The surface this binder covers is a largely helical patch on a nicotinamidase-related amidase from Pseudomonadota. It is rich in aromatic and other greasy side chains, with a few charged ones among them. The binder is a helical miniprotein of 91 residues.

The target, possibly one domain of a larger protein: MIELLKGFPSNVVAIACHGNVSRQDYDDVLIPAVEKALQSHDKVRMLYEVAPDFTGYDAGAAWEDFKTGMVHFTKWDRIAVITDIEWIAGAVKIFGVFLPSSVRVYPLAEAAQARLWITQAP

The starting binder: SPSVRALARRIKREIRRLKRLLRRLKKRLEDNGDEDSEEAIFIDIFLEVLDQIDDEADSDDEEVVEALAQILQFVKALVKGLEEEIDEKNQ

Predicted complex (target, then binder):
Amino acid sequence: MIELLKGFPSNVVAIACHGNVSRQDYDDVLIPAVEKALQSHDKVRMLYEVAPDFTGYDAGAAWEDFKTGMVHFTKWDRIAVITDIEWIAGAVKIFGVFLPSSVRVYPLAEAAQARLWITQAP
Amino acid sequence: SPSVRALARRIKREIRRLKRLLRRLKKRLEDNGDEDSEEAIFIDIFLEVLDQIDDEADSDDEEVVEALAQILQFVKALVKGLEEEIDEKNQ
Repeated sequence: MIELLKGFPSNVVAIACHGNVSRQDYDDVLIPAVEKALQSHDKVRMLYEVAPDFTGYDAGAAWEDFKTGMVHFTKWDRIAVITDIEWIAGAVKIFGVFLPSSVRVYPLAEAAQARLWITQAP
Repeated sequence: SPSVRALARRIKREIRRLKRLLRRLKKRLEDNGDEDSEEAIFIDIFLEVLDQIDDEADSDDEEVVEALAQILQFVKALVKGLEEEIDEKNQ
């Protein structure tokens, strides 16, 4: 399940992943939110939280997640990933090197720092 | 060490599987006239990144290979998801 988080500026797409994440969660929640933000902004930001109750991705969901993040790769100003899961953090750190955006990974204990950073003015 | 070399071989195998699937997806886009789409452009960039990771897996520096192993589970997830997406469209 993907929860769209509220209370962020319109150039920030903020989500939390809970339990099992399906391809439908991306199609219904994440992709529309990204497309809406890009209608009003040349550059957008992502806050991507992997919640403590996260169990995994369905078939196709990992590809859809990765494709969504990378298809608009020149449009991301800042990306904050909040996770305690090592393989997610490692993948973000390695692939983040190839993005023109500022990419940071935060542990769940530092979620407040991630939220501050993703909402900071340039 | 032999365990680090085995890890490097696993990284390269999964990278090669992912590259083959991405090439199939790119060919499908080309056959549909979508070769200039953002997805096609991204696939080209991602293939180049995967080539760099494949080369880095040959590193003599065991810390480099162990760092690259952090992506292995993600690459396996992409392979599984992309295989299932391709199979759905072939039905």

Every structure and outcome here is computed, and none has been checked by experiment. Each step mutates the working design, the best so far, and is compared with it. The starting binder has no reliably predicted position on the target.

## Step 1: E84W

Q: My colleague expects E84W to weaken predicted binding. Is that so?

A: No, predicted binding is comparable. An acid on the binder's third helix becomes a large aromatic, but neither version docks convincingly, so there are no contacts to compare.

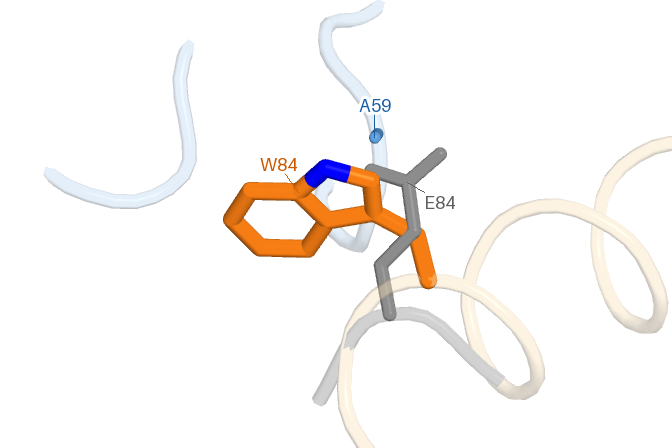
E84W near target Ala59, with the old side chain gray, the new one orange and target residues blue. Dashes in these pictures mark polar contacts in a single prediction; the text follows the consensus of the predictions, so the two can differ.

## Step 2: I53V

Q: Does I53V retain, exceed or fall short of the working design's modelled binding?

A: It retains it. Trimming a methyl group from the second helix leaves the pose uncertain, and Ile53 stays.

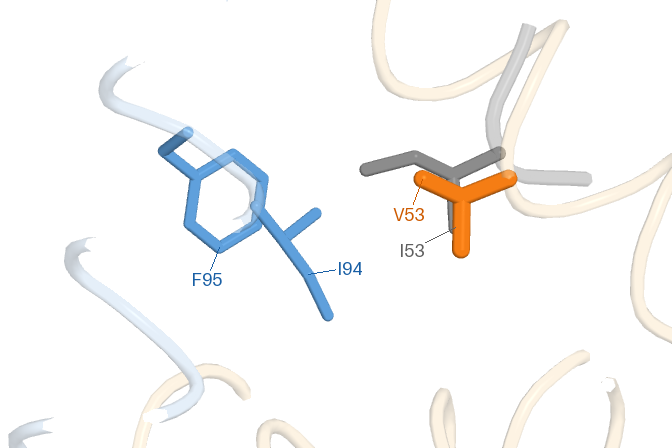
I53V with target Ile94 and Phe95.

## Step 3: I15V + I45T + D55E

Q: Does I15V + I45T + D55E hurt or help predicted binding?

A: Neither. The first helix gets a smaller side chain, and the second gets a hydroxyl and a longer acid. The binder still finds no definite position, and none is kept.

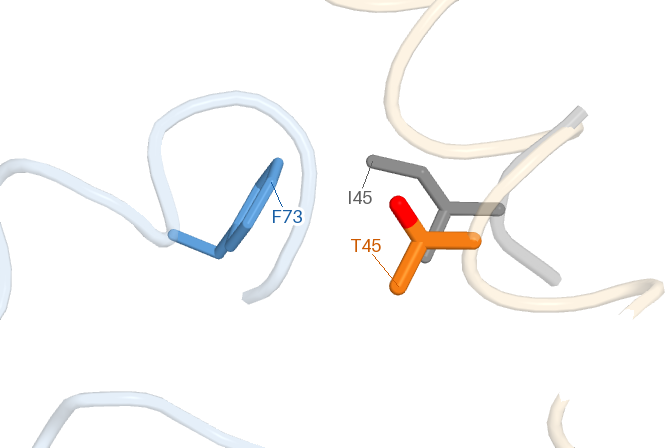
I45T with target Phe73.

## Step 4: F46V + L78D + E85N

Q: Is F46V + L78D + E85N predicted to bind more strongly or more weakly?

A: More weakly, so the set is dropped. Replacing greasy Leu78 on the third helix with a charge could be costly, but the mutations come together and neither pose is trustworthy, so the cause is unknown.

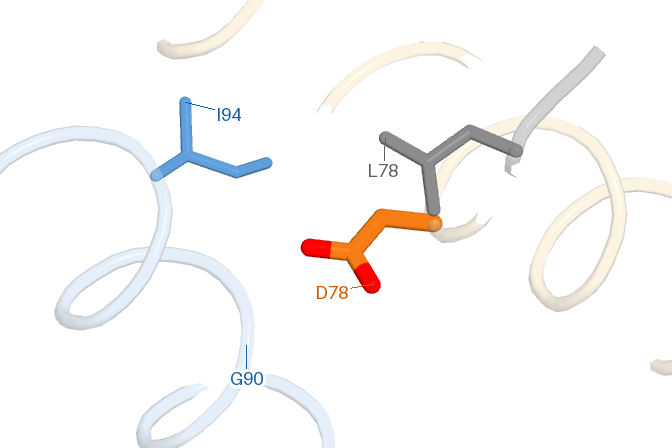
L78D with target Gly90 and Ile94, the old binder laid onto the new pose.

## Step 5: V49F

Q: Should we expect the V49F variant to bind less or more avidly?

A: About equally, by prediction. An aromatic ring here on the second helix does not settle the docking, and the starting binder remains the working design.

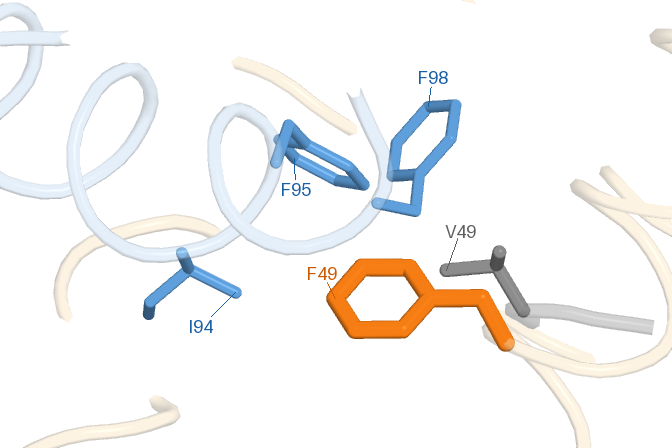
V49F with target Ile94, Phe95 and Phe98.

## Step 6: F46L

Q: Does F46L outperform the working design in predicted binding?

A: Yes, by a wide margin, and it is carried forward. The binder now has a credible pose, with Leu46 on the second helix resting against target Phe66. Leucine stays hydrophobic while shedding a rigid ring, which may let the helix sit closer, though that contact alone hardly explains so large a gain. The valine in step 4 came with other mutations, so it makes a poor comparison.

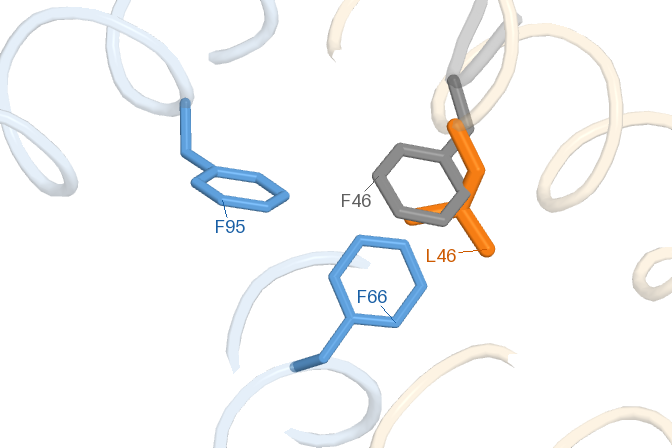
F46L with target Phe66 and Phe95, the old binder laid onto the new pose.

## Step 7: L78I

Q: Is my colleague right to think L78I lowers predicted binding?

A: No, it raises it, and Ile78 joins the working design. Both side chains nestle among target Ala62, Trp63, Phe66 and Phe95, while binder Phe74 loses touch with Phe95. Isoleucine branches nearer the backbone and may fit this aromatic cluster better, but the contacts do not show why it gains.

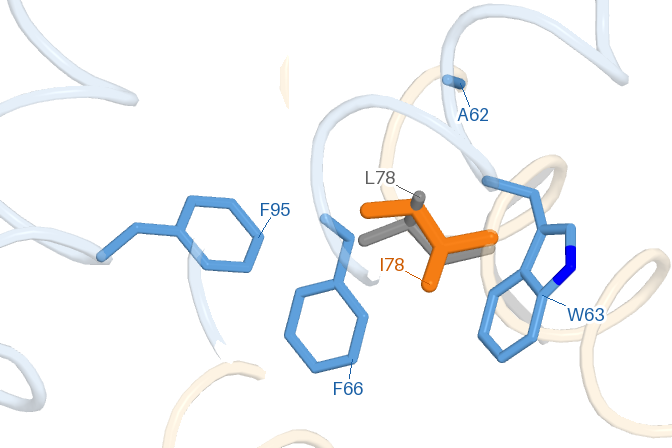
L78I among target Ala62, Trp63, Phe66 and Phe95.

## Step 8: Q70R

Q: Does Q70R match, beat or trail the working design's computed binding?

A: It matches it. On the third helix, glutamine and arginine both lie against target Trp87. The added charge brings no new interaction, and Gln70 stays.

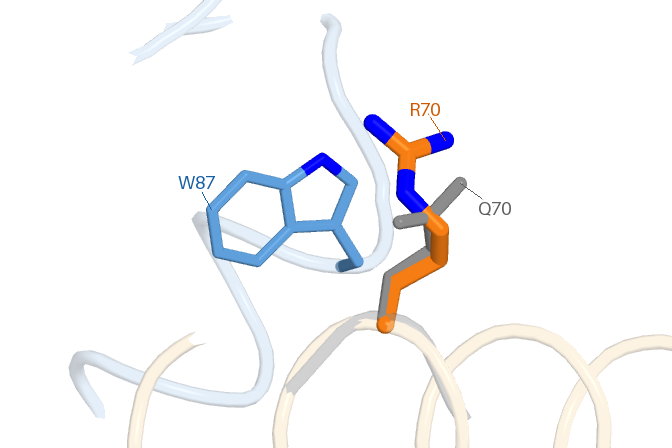
Q70R beside target Trp87.

## Step 9: A77K

Q: In the model, does A77K help or hurt binding?

A: Neither, so it is not kept. Ala77, on the third helix, touches target Ala59. Lysine also reaches Ala62 and hydrogen bonds to the backbone of loop residue Tyr57, and binder Phe74 regains Phe95. The cost of pinning down a flexible, well-hydrated side chain may offset these additions.

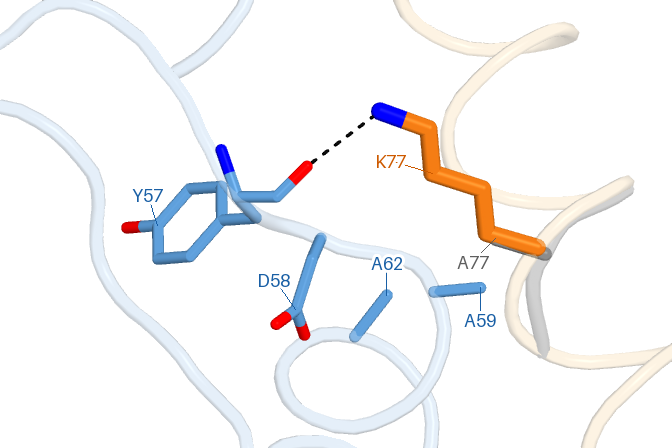
A77K with target Tyr57, Asp58, Ala59 and Ala62.

## Step 10: I45S

Q: Which word fits the predicted binding of I45S, stronger or weaker?

A: Weaker, and Ile45 stays. From the second helix, isoleucine presses into target Phe66, Met70 and Phe98, which serine only grazes. A small polar group probably leaves this oily patch poorly covered. Threonine made no evident difference in step 3, but it came with other mutations in a binder that had no settled pose.

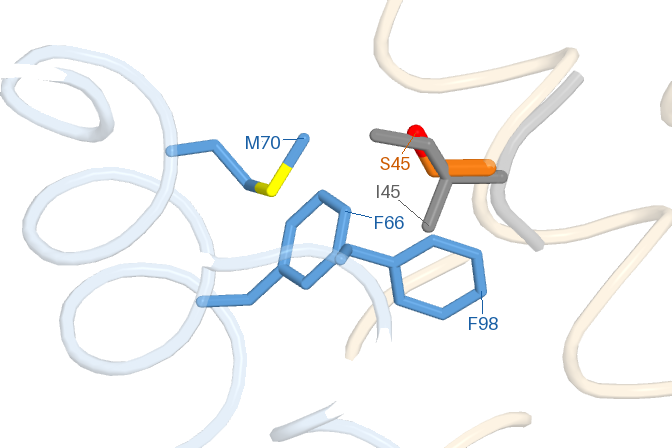
I45S with target Phe66, Met70 and Phe98.

## Step 11: E38Y

Q: Is the E38Y variant modelled to bind less or more avidly?

A: About equally, and it is set aside. Glu38, on the second helix, just brushes target Val71, and tyrosine just brushes Lys67 instead. The ring apparently finds little to settle against.

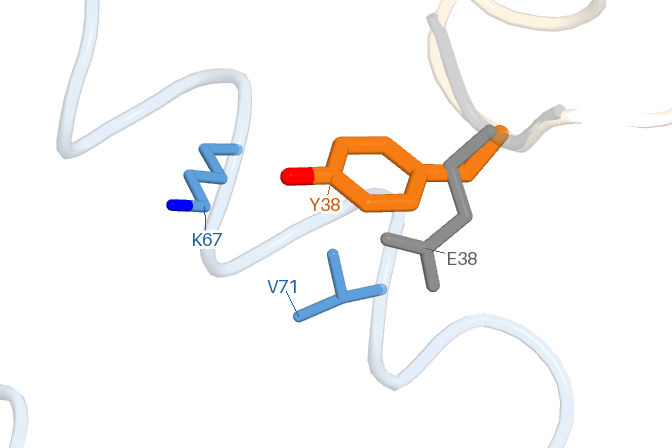
E38Y near target Lys67 and Val71.

## Step 12: A67G + I71W + L82M

Q: Does A67G + I71W + L82M outperform the working design in computed binding?

A: No, it falls far behind and is discarded. All are on the third helix. Glycine nearly loses the contact Ala67 makes with target Trp87. Ile71 fits against Trp87, Gly90 and Ala91, whereas tryptophan shifts to Ala91, Ile94 and Phe95. Met82 keeps leucine's contact with Trp63.

Elsewhere, binder Val49 loses target Ile94 and binder Val75 loses Phe95. Binder Phe42 gains Val71, but binder Glu85 approaches the like charge of target Glu64. Tryptophan may wedge the surfaces apart and glycine may loosen the helix, though neither is tested alone.

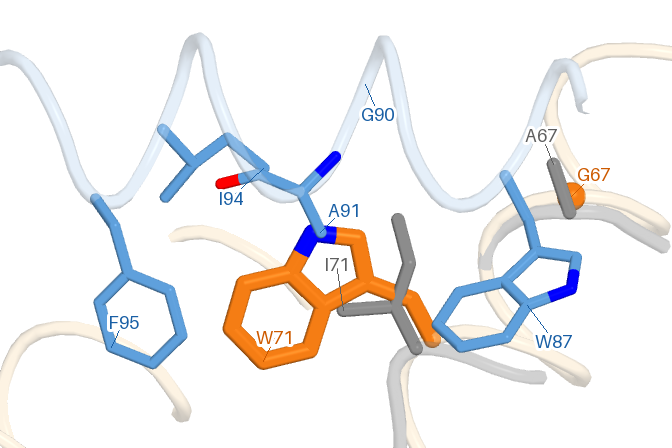
I71W and A67G with target Trp87, Gly90, Ala91, Ile94 and Phe95.

## Step 13: Q52K

Q: My colleague suspects Q52K reduces predicted binding. Do you agree?

A: No, the predictions are comparable, and lysine is not adopted. Both residues lean from the second helix onto target Ile94, presumably through their carbon stems, leaving the charge little to do.

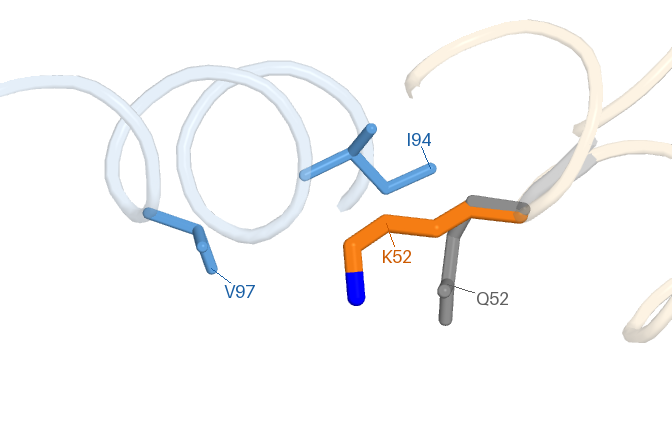
Q52K with target Ile94 and Val97.

## Step 14: F42V

Q: Does F42V retain, exceed or fall short of the working design's predicted binding?

A: It falls far short and is dropped. Phe42, on the second helix, spans target Trp63, Phe66 and Met70. Valine still meets the aromatics but loses Met70, suggesting that this position needs a long reach to fill the space.

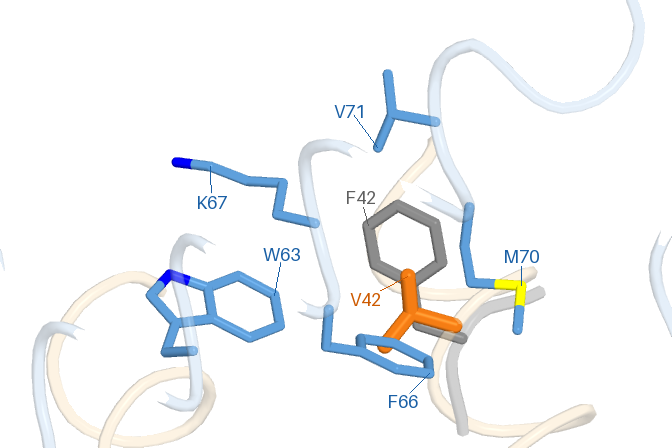
F42V with target Trp63, Phe66, Lys67, Met70 and Val71.

## Step 15: E38S

Q: Does E38S hurt or help modelled binding?

A: Neither, and it is not kept. Glutamate's faint touch on target Val71 gives way to no lasting contact, so the acid seems to contribute little.

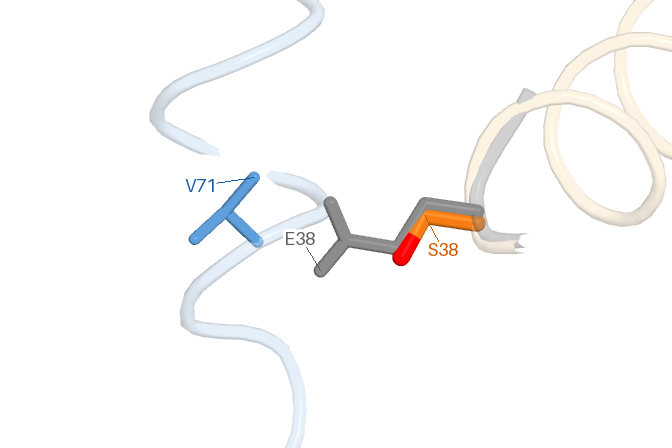
E38S near target Val71.

## Step 16: E38I + F42M + Q52V

Q: Is predicted binding stronger or weaker with E38I + F42M + Q52V?

A: Stronger, and the whole set is kept. Along the second helix, Ile38 sits on target Met70 and Val71, where glutamate only skimmed Val71. Met42 preserves phenylalanine's contacts with Trp63, Phe66 and Met70 and adds Lys67. Val52 covers Ile94, as glutamine did, and binder Gln70 gains a hydrogen bond to target Trp87. Broader hydrophobic coverage is a plausible reason, but no mutation can be credited individually.

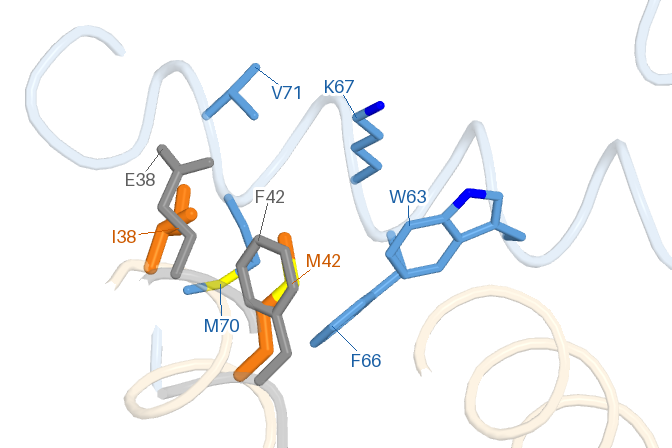
F42M and E38I with target Trp63, Phe66, Lys67, Met70 and Val71.

## The resulting design

The best design carries E38I + F42M + F46L + Q52V + L78I. It is predicted to bind far better than the start, with a confidently modelled interface.

Its sequence: SPSVRALARRIKREIRRLKRLLRRLKKRLEDNGDEDSIEAIMIDILLEVLDVIDDEADSDDEEVVEALAQILQFVKAIVKGLEEEIDEKNQ

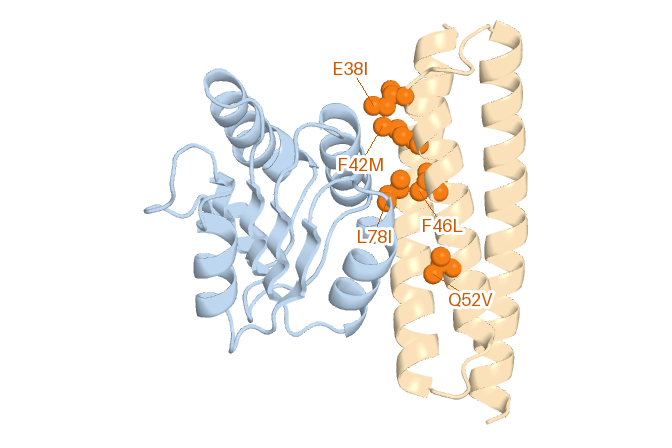
The final complex, with the target pale blue, the binder pale orange and side chains that differ from the start as orange spheres.

## What this target wants

The predictions favor closely fitted hydrophobic side chains on the binder's second and third helices. Around target Trp63, Phe66, Met70, Phe95 and Phe98, they prefer leucine to phenylalanine at binder position 46, isoleucine to leucine at 78, isoleucine to serine at 45, and a long side chain such as phenylalanine or methionine at 42. Ile38 and Val52 extend the coverage, though their support comes only from a combined step.

In the final model, binder Val49 covers target Ile94, Phe95 and Phe98, while binder Ala67, Gln70, Ile71 and Phe74 surround target Trp87. Binder Glu85 forms a salt bridge with target Lys67. Binder Glu63 sits near target Glu86, a possible repulsion that goes untested.

The predictions argue against shrinking positions 42 or 45, and against combining tryptophan at 71 with glycine at 67 and methionine at 82. Positive charges at 52, 70 or 77 bring no computed benefit, even when they add contacts. On this surface, fit appears to matter more than added bulk or charge.